The target was conserved oligomeric Golgi complex subunit 7 from flowering plants (Mesangiospermae), possibly a single domain of it. Its site was a mostly helical surface with adjoining loops, mixing polar and hydrophobic side chains.

Target sequence: SQVAEGATALFMEQLRGIHYITDRGAQQLAADIEYLNNVLSALSMPIPPFLSTFHACISTPRDQVRDLIKSDGGAQLDLPTAHLVSKIRRISLE

Starting antibody Fv: VH: QVQLQESGPGLVKPSQTLSLTCSFSGFSLSTPVYEVGWIRQPSGKGLEWLAHINGRDNEYYNPSLKSRLTISKDTSKNQVSLKITSVTAADTAVYFCARGFFFFYQLDDWGQGTLVTVSS VL: DIQMTQSTSSLSASVGDRVTITCRASQDISNQVSWYQQKPGKAVKLLIYYATKKASGVPSRFSGSGSGTDYTLTISSLQQEDFATYFCLQGPLILLTFGQGTKLEIK

Structure prediction before any mutation:
């Protein structure tokens, strides 16, 4: 559990350091986050809102990201994280 | 407007397979963050989560029922199905489907539910 | 697995009362809790998500609070239409666990 918490924190720091990602890179990263989140769930560890939002925005097709963020469901997102991912993917929110 | 509707057989005999279908509109599982789940409620009792499936084909099952459950989707038809094998009277319940955001902790739109009775 | 406990199975109150319903998690869940209203003959409604945020269309009299393991749904001035059963739910949608429910009866 402490090892899982430490690994998760390091992974989130790596995500924060990304400056640009292609659409193919985004799909690979979505799969990596899904793997991590499944491990956390198996350990009965809550998934951090940063990872949930990062995954939501990174896994969504480029032309749907703006609509996702502006939807009623988008109110559930951590907006700073959503804006970070949009920036990394070079997606205009306005 | 998001809408979900359950359909099922109404009556199923013990030992048979119960098949349920959730038909929905207002969203699509081609959007990877959405998911559809199944929840049941026996008469006078609480809610029990059964399974869910998301737009990236991840399937999750209630561990106590996992060996009897199969969830599947047909994205082009906006449908999610659940099968429960080897049913008994304990499977008599109202069955609901609901939409959520994958890795978030809310089911923001629910169907009305469909009653399934397991009886000889 | 995380267990969610609603220690009160039923509660009676009058119109205008302030009502609180509690839910306890077996471990710290970092506000990853939602609250639902179930009325006879109607679809289940999401009221509160992420412990404190109101879902679209939910009347202002409903609020959520809490942190760590202890969470509360509050109805500030009870109305006749609030007769219902209330459930808490923990988790992202991977391994979902509902509380047992609290039935609110209006005198």
């Amino acid at each position: 559990s402490q090892v899982a918490e430490g690994a998760t924190a390091l992974f989130m720091e790596q995500l924060r350091g990304i400056h640009y990602i292609t659409d193919r890179g985004a799909q690979q990263l979505a799969a990596d986050i899904e793997y991590l989140n499944n491990v956390l769930s198996a350990l009965s560890m809550p998934i951090p809102p940063f990872l949930s939002t990062f995954h939501a925005c990174i896994s969504t097709p480029r032309d749907q990201v703006r609509d996702l963020i502006k939807s009623d469901g988008g109110a559930q997102l951590d907006l700073p994280t959503a804006h970070l991912v949009s920036k990394i993917r070079r997606i205009s929110l306005e | 407007q998001v809408q979900l509707q359950e359909s099922g057989p109404g009556l199923v005999k013990p030992s048979q397979t119960l098949s349920l279908t959730c038909s929905f509109s207002g969203f699509s599982l081609s959007t990877p963050v959405y998911e559809v789940g199944w929840i049941r409620q026996p008469s006078g009792k609480g809610l029990e989560w059964l399974a869910h499936i998301n737009g990236r084909d991840n399937e999750y099952y209630n561990p106590s029922l996992k060996s009897r459950l199969t969830i599947s989707k047909d994205t082009s038809k906006n449908q999610v199905s659940l099968k429960i094998t080897s049913v008994t009277a304990a499977d008599t319940a109202v069955y609901f489907c609901a939409r959520g955001f994958f890795f978030f902790y809310q089911l923001d739109d629910w169907g009305q539910g469909t009653l399934v009775t397991v009886s000889s | 697995d995380i267990q969610m406990t609603q220690s009160t199975s039923s509660l009676s109150a009058s119109v205008g009362d302030r009502v609180t319903i509690t839910c306890r998690a077996s471990q710290d869940i970092s506000n990853q809790v939602s609250w639902y209203q179930q009325k006879p003959g109607k679809a289940v409604k999401l009221l509160i998500y992420y412990a404190t945020k109101k879902a679209s269309g939910v009347p202002s009299r409903f609020s959520g609070s809490g942190s760590g393991t202890d969470y509360t749904l509050t109805i500030s001035s009870l109305q006749q239409e609030d007769f219902a059963t209330y459930f808490c739910l923990q988790g992202p949608l991977i391994l979902l666990t509902f509380g047992q429910g609290t039935k609110l009866e209006i005198k």

All structures and binding outcomes here were predicted by computation, and none was measured. Antibody residues are marked HC (heavy chain) or LC (light chain) and numbered sequentially along each chain. A script chose the substitutions, and each variant was built from and compared with the incumbent, the best design up to that point.

The first variant changed HC Asn58 to Phe in CDR-H2 and LC Pro92 to Tyr in CDR-L3, and ranked far lower. The original residues had only grazed target Glu34 and Ile47, respectively. The variant could not be placed reliably on the target, so neither aromatic ring could be singled out.

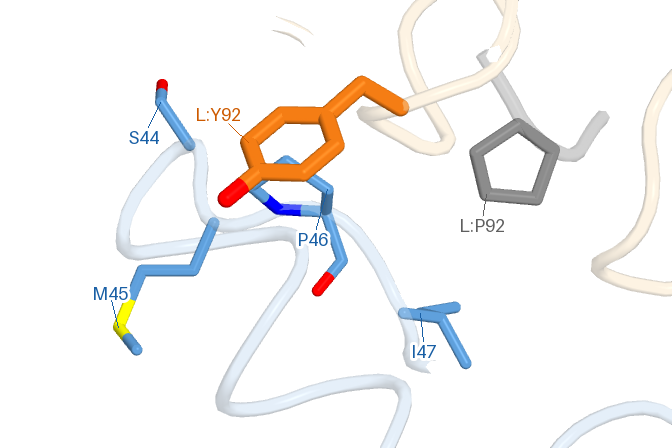
LC Pro92 to Tyr, overlaid on the earlier pose near target Ser44 to Ile47, with the old side chain gray, the new one orange and target residues blue. Throughout, dashed lines are the polar contacts of just the one model drawn; the text goes by what most predictions agree on, which may be fewer bonds.

Changing HC Pro32 to Gly in CDR-H1 was predicted to diminish binding greatly. Proline had rested against target Ser59 and Pro61, and no dependable pose emerged without it. Glycine frees the backbone, which may have unsettled this version of the loop.

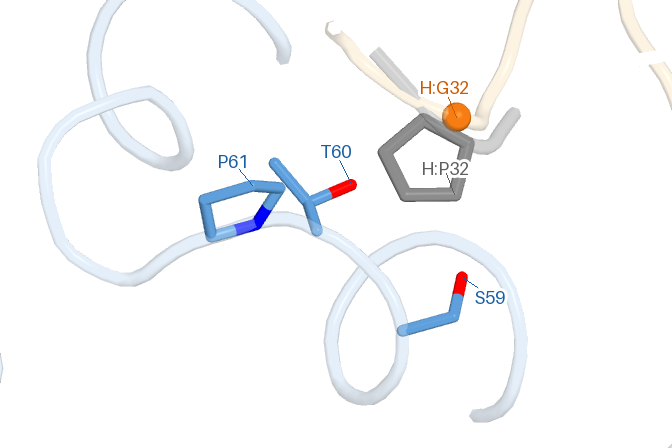
HC Pro32 to Gly beside target Ser59, Thr60 and Pro61.

HC Val33 to Ala, together with LC Ala55 to Lys, was predicted to boost binding greatly, and this variant became the incumbent. In CDR-H1, valine had touched target Ala56 and Leu68. Alanine kept only the former, while neighboring HC Pro32 gained target Thr60. LC position 55, in CDR-L2, made no lasting contact before or after. A smaller side chain may have let CDR-H1 settle better, but neither substitution was tested alone.

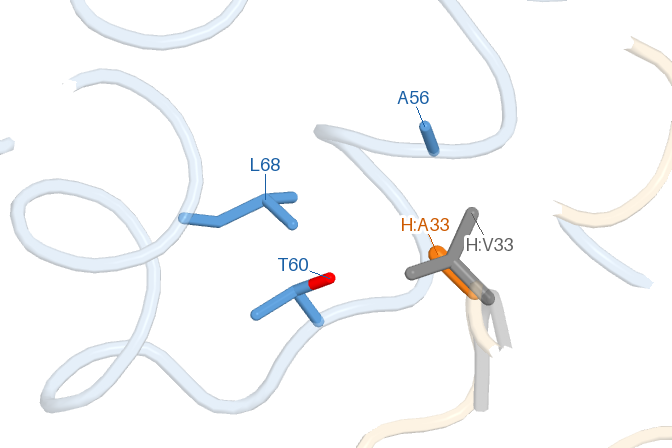
HC Val33 to Ala with target Ala56, Thr60 and Leu68.

Pairing HC Phe103 to Ala with LC Tyr49 to Trp was strongly disfavored by the calculation. The CDR-H3 phenylalanine had nestled among target Glu34, Asn37, Ile47, Ser52 and His55. Alanine retained only Ser52, although HC Phe102 picked up target Glu34. The framework tryptophan kept tyrosine's contacts with target Ala75 and Gln76, making the missing phenyl ring the likelier cause.

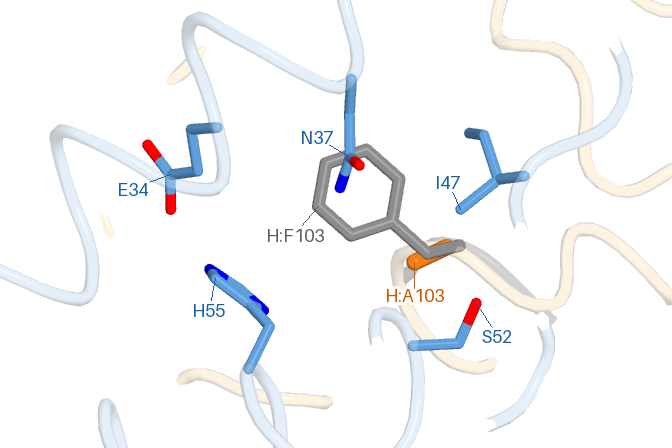
HC Phe103 to Ala among target Glu34, Asn37, Ile47, Ser52 and His55.

For HC Asn58 to Gly with HC Phe104 to Leu, the predicted effect was negative. Glycine gave up the incumbent's hydrogen bond from asparagine to target Glu34, and HC Arg56 stopped packing against that glutamate. In CDR-H3, leucine kept target Ser52 and Gln76 but lost Thr53 and Leu77. Either substitution could have contributed.

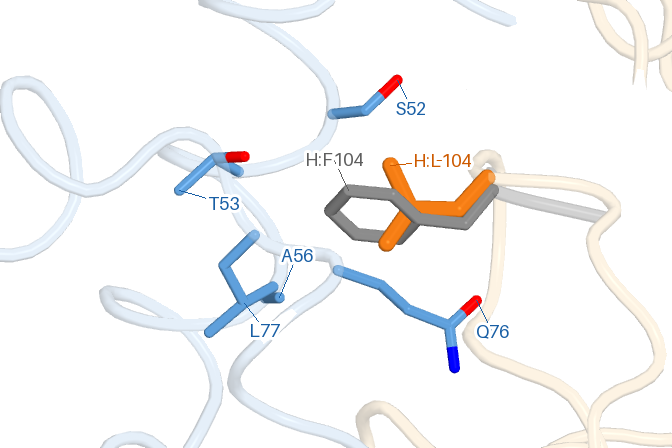
HC Phe104 to Leu near target Ser52, Thr53, Gln76 and Leu77.

HC Phe104 to Gln left the ranking essentially unchanged, and the incumbent stayed. Glutamine merely brushed target Ser52, Gln76 and Leu77, where the ring had packed. Aromatic contact here therefore seemed dispensable, however extensive it looked.

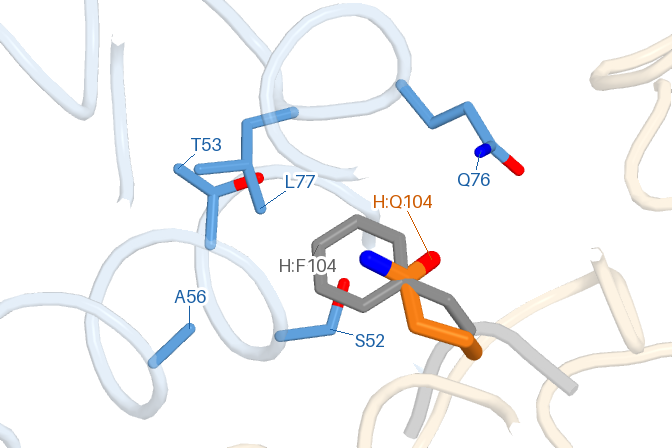
HC Phe104 to Gln facing target Ser52, Thr53, Gln76 and Leu77.

Substituting HC Tyr34 to Gln made the antibody much less likely to bind, by the model. This CDR-H1 position traded a glancing contact with target Ser71 for one with Leu68, and LC Pro92 lost a backbone hydrogen bond with target Ile47. These small changes did not readily explain so large a drop.

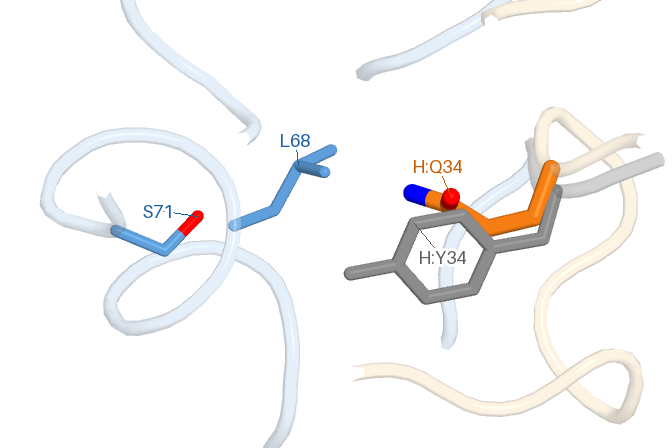
HC Tyr34 to Gln beside target Leu68 and Ser71.

The predicted effect of HC Arg56 to Trp was strongly negative. From CDR-H2, arginine had formed a salt bridge with target Glu34 and hydrogen bonds to the side chain and backbone of target Gln27. Tryptophan yielded no reliable pose, plausibly because a rigid, neutral ring cannot replace a charged group with several hydrogen bond donors.

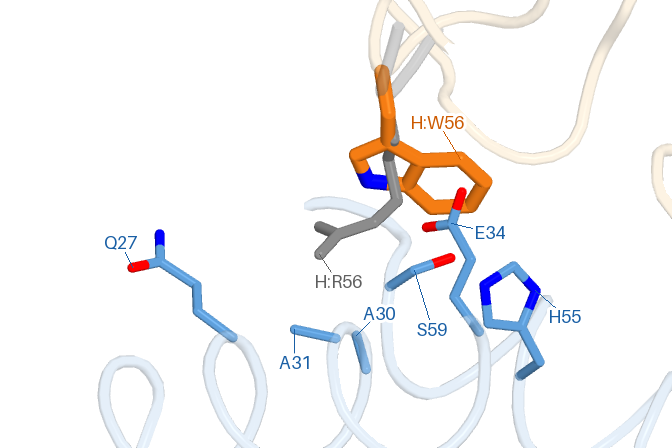
HC Arg56 to Trp near target Gln27, Ala30 and Glu34.

HC Phe104 to Asp ranked lower. Aspartate held none of the ring's contacts, and HC Phe103 lost its packing against target Ser52. Since glutamine had been tolerated, the negative charge or shorter side chain was a likelier problem than the missing ring.

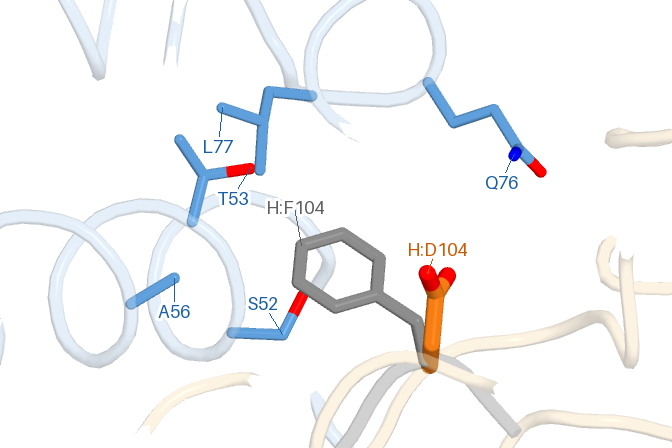
HC Phe104 to Asp with target Ser52, Thr53, Gln76 and Leu77.

The calculation strongly disfavored HC Phe101 to Tyr in CDR-H3. The ring still met target Leu68 and Gly73 but no longer Gln76. The added hydroxyl formed no hydrogen bond to the target and may have been costly to accommodate in a largely nonpolar spot.

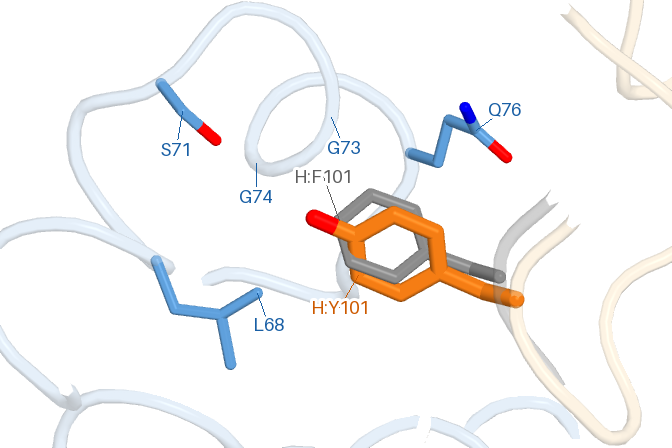
HC Phe101 to Tyr near target Leu68, Gly73 and Gln76.

HC Phe103 to Val was predicted to diminish binding sharply. Like alanine, valine kept the packing and backbone hydrogen bond at target Ser52 but lost the ring's other partners. HC Arg56 also lost a hydrogen bond to target Gln27. Hydrophobicity without the ring's reach was apparently insufficient.

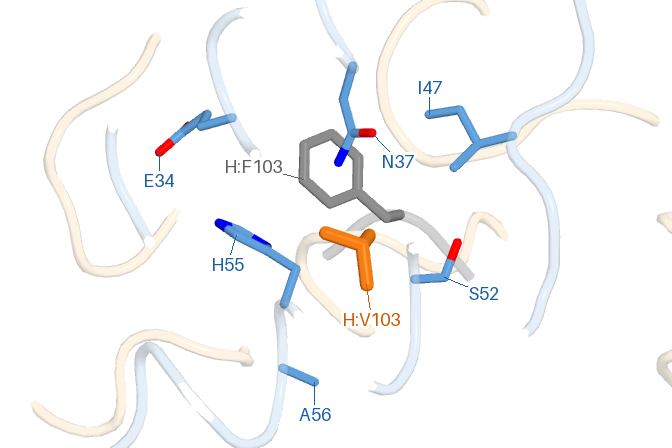
HC Phe103 to Val among target Glu34, Asn37, Ile47, Ser52 and His55.

With HC Tyr60 to Leu, the design was less likely to bind, by the model. The CDR-H2 tyrosine had both lain against and hydrogen bonded to target Asn38, whereas the shorter, nonpolar leucine did neither. CDR-H1 contacts also shifted: HC Thr31 exchanged target Gln64 for Pro61, and HC Pro32 lost target Thr60 and Pro61.

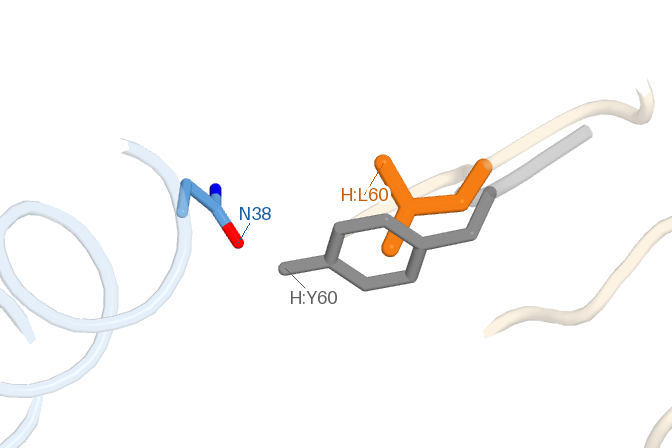
HC Tyr60 to Leu beside target Asn38.

A variant combining HC Ala33 to Leu and HC Phe103 to Tyr ranked far lower. Alanine had sat against target Ala56, and phenylalanine in the pocket around target Asn37 and His55. Both replacements added bulk, so crowding was plausible, but there was no trustworthy pose in which to check.

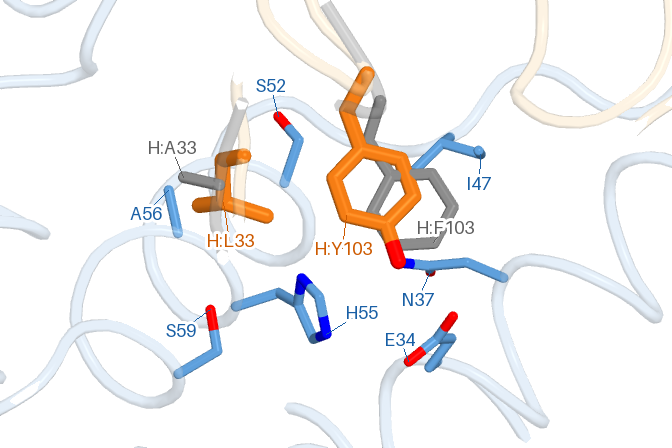
HC Ala33 to Leu and HC Phe103 to Tyr near target Asn37, His55 and Ala56.

HC Asn58 to Tyr had a strongly negative predicted effect. Tyrosine preserved a hydrogen bond to target Glu34 and added packing there, while LC Tyr49 gained a hydrogen bond to the backbone of target Ala75. The contacts did not explain the decline, a reminder that more contact need not mean a better design.

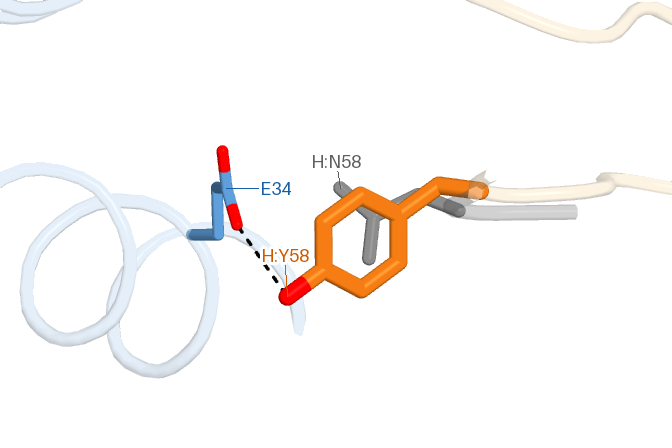
HC Asn58 to Tyr beside target Glu34.

Together, HC Phe103 to Asn and HC Phe104 to Tyr were disfavored by the calculation. Asparagine kept target Ile47 and the backbone bond to Ser52, and hydrogen bonded to His55, but lost the ring's remaining packing. Tyrosine replaced packing against target Thr53 with a hydrogen bond. The new polar contacts apparently did not repay what was lost.

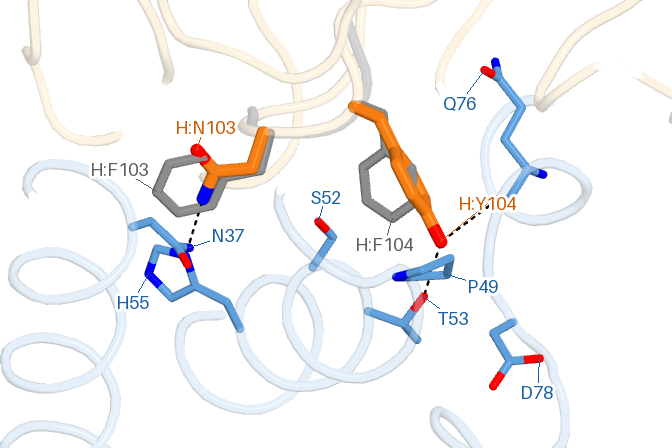
HC Phe103 to Asn and HC Phe104 to Tyr near target Ser52, Thr53 and His55.

HC Pro32 to Gly, now made in the incumbent carrying HC Ala33 and LC Lys55, was predicted to boost binding and was kept. Proline's packing against target Ser59, Thr60 and Pro61 gave way to a backbone-to-backbone hydrogen bond with Ser59. HC Thr31 moved its hydrogen bond from target Gln64 to Thr60, and HC Ser30 took over target Gln64, although LC Pro92 lost its backbone bond with target Ile47. The same substitution had ranked far lower in the starting design. Perhaps glycine's flexibility helped only beside the smaller HC Ala33.

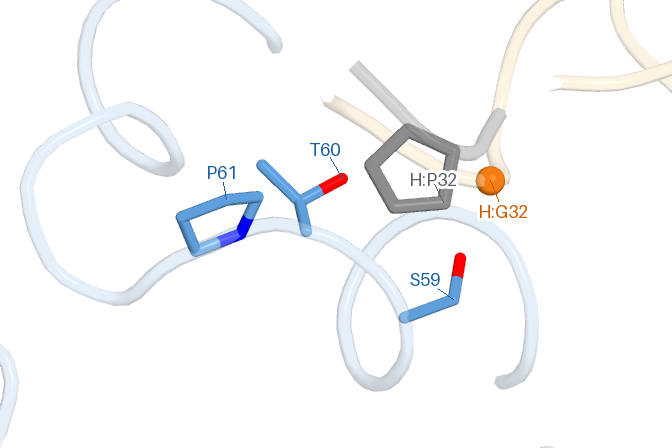
HC Pro32 to Gly with target Ser59, Thr60 and Pro61.

HC Thr31 to Trp with HC Asp108 to Ser ranked far lower than the new incumbent. In CDR-H1, tryptophan still touched target Thr60 but lost the hydrogen bond, and in CDR-H3, serine lost aspartate's bond to target Gln76. HC Phe103, HC Phe104 and LC Tyr50 also shed contacts, suggesting a wider disturbance that could not be assigned to either substitution.

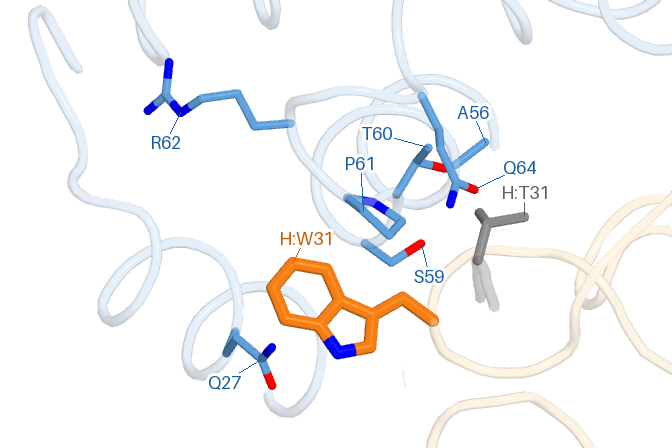
HC Thr31 to Trp near target Thr60, Pro61 and Gln64.

The best design carried HC Pro32 to Gly, HC Val33 to Ala and LC Ala55 to Lys. It ranked far higher than the start, with a confidently predicted interface.

Final sequence: VH: QVQLQESGPGLVKPSQTLSLTCSFSGFSLSTGAYEVGWIRQPSGKGLEWLAHINGRDNEYYNPSLKSRLTISKDTSKNQVSLKITSVTAADTAVYFCARGFFFFYQLDDWGQGTLVTVSS VL: DIQMTQSTSSLSASVGDRVTITCRASQDISNQVSWYQQKPGKAVKLLIYYATKKKSGVPSRFSGSGSGTDYTLTISSLQQEDFATYFCLQGPLILLTFGQGTKLEIK

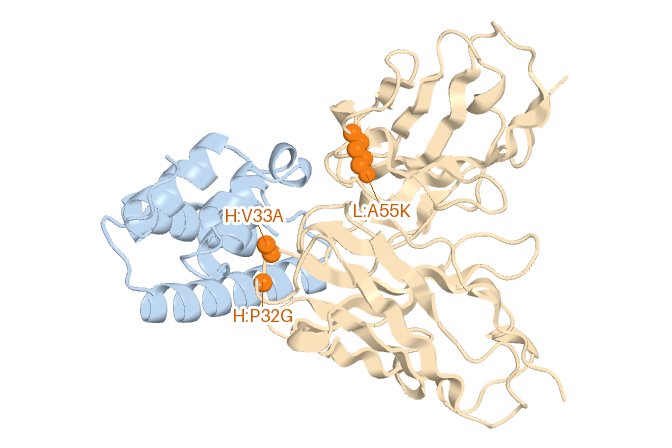
The final complex, with the target pale blue, the antibody pale orange and side chains differing from the start as orange spheres.

Overall, the predictions favored an interface carried mainly by the heavy chain. It needed phenylalanine at HC 103, against target Glu34, Asn37, Ser52 and His55, and at HC 101, against target Leu68 and Gly73. Polar partners suited the nearby helical face: HC Arg56 for target Gln27 and Glu34, HC Asn58 for target Glu34, and HC Tyr60 for target Asn38. In CDR-H1, the predictions favored small HC Gly32 and HC Ala33 together, tested only alongside LC Lys55, with HC Thr31 and HC Tyr34 retained. HC 104 accepted glutamine as well as phenylalanine. The calculations argued against smaller side chains at HC 103, a hydroxyl at HC 101, aspartate at HC 104 and aromatic rings at HC 56 or 58, and, less certainly because those substitutions came in pairs, against added bulk at HC 31 or 33.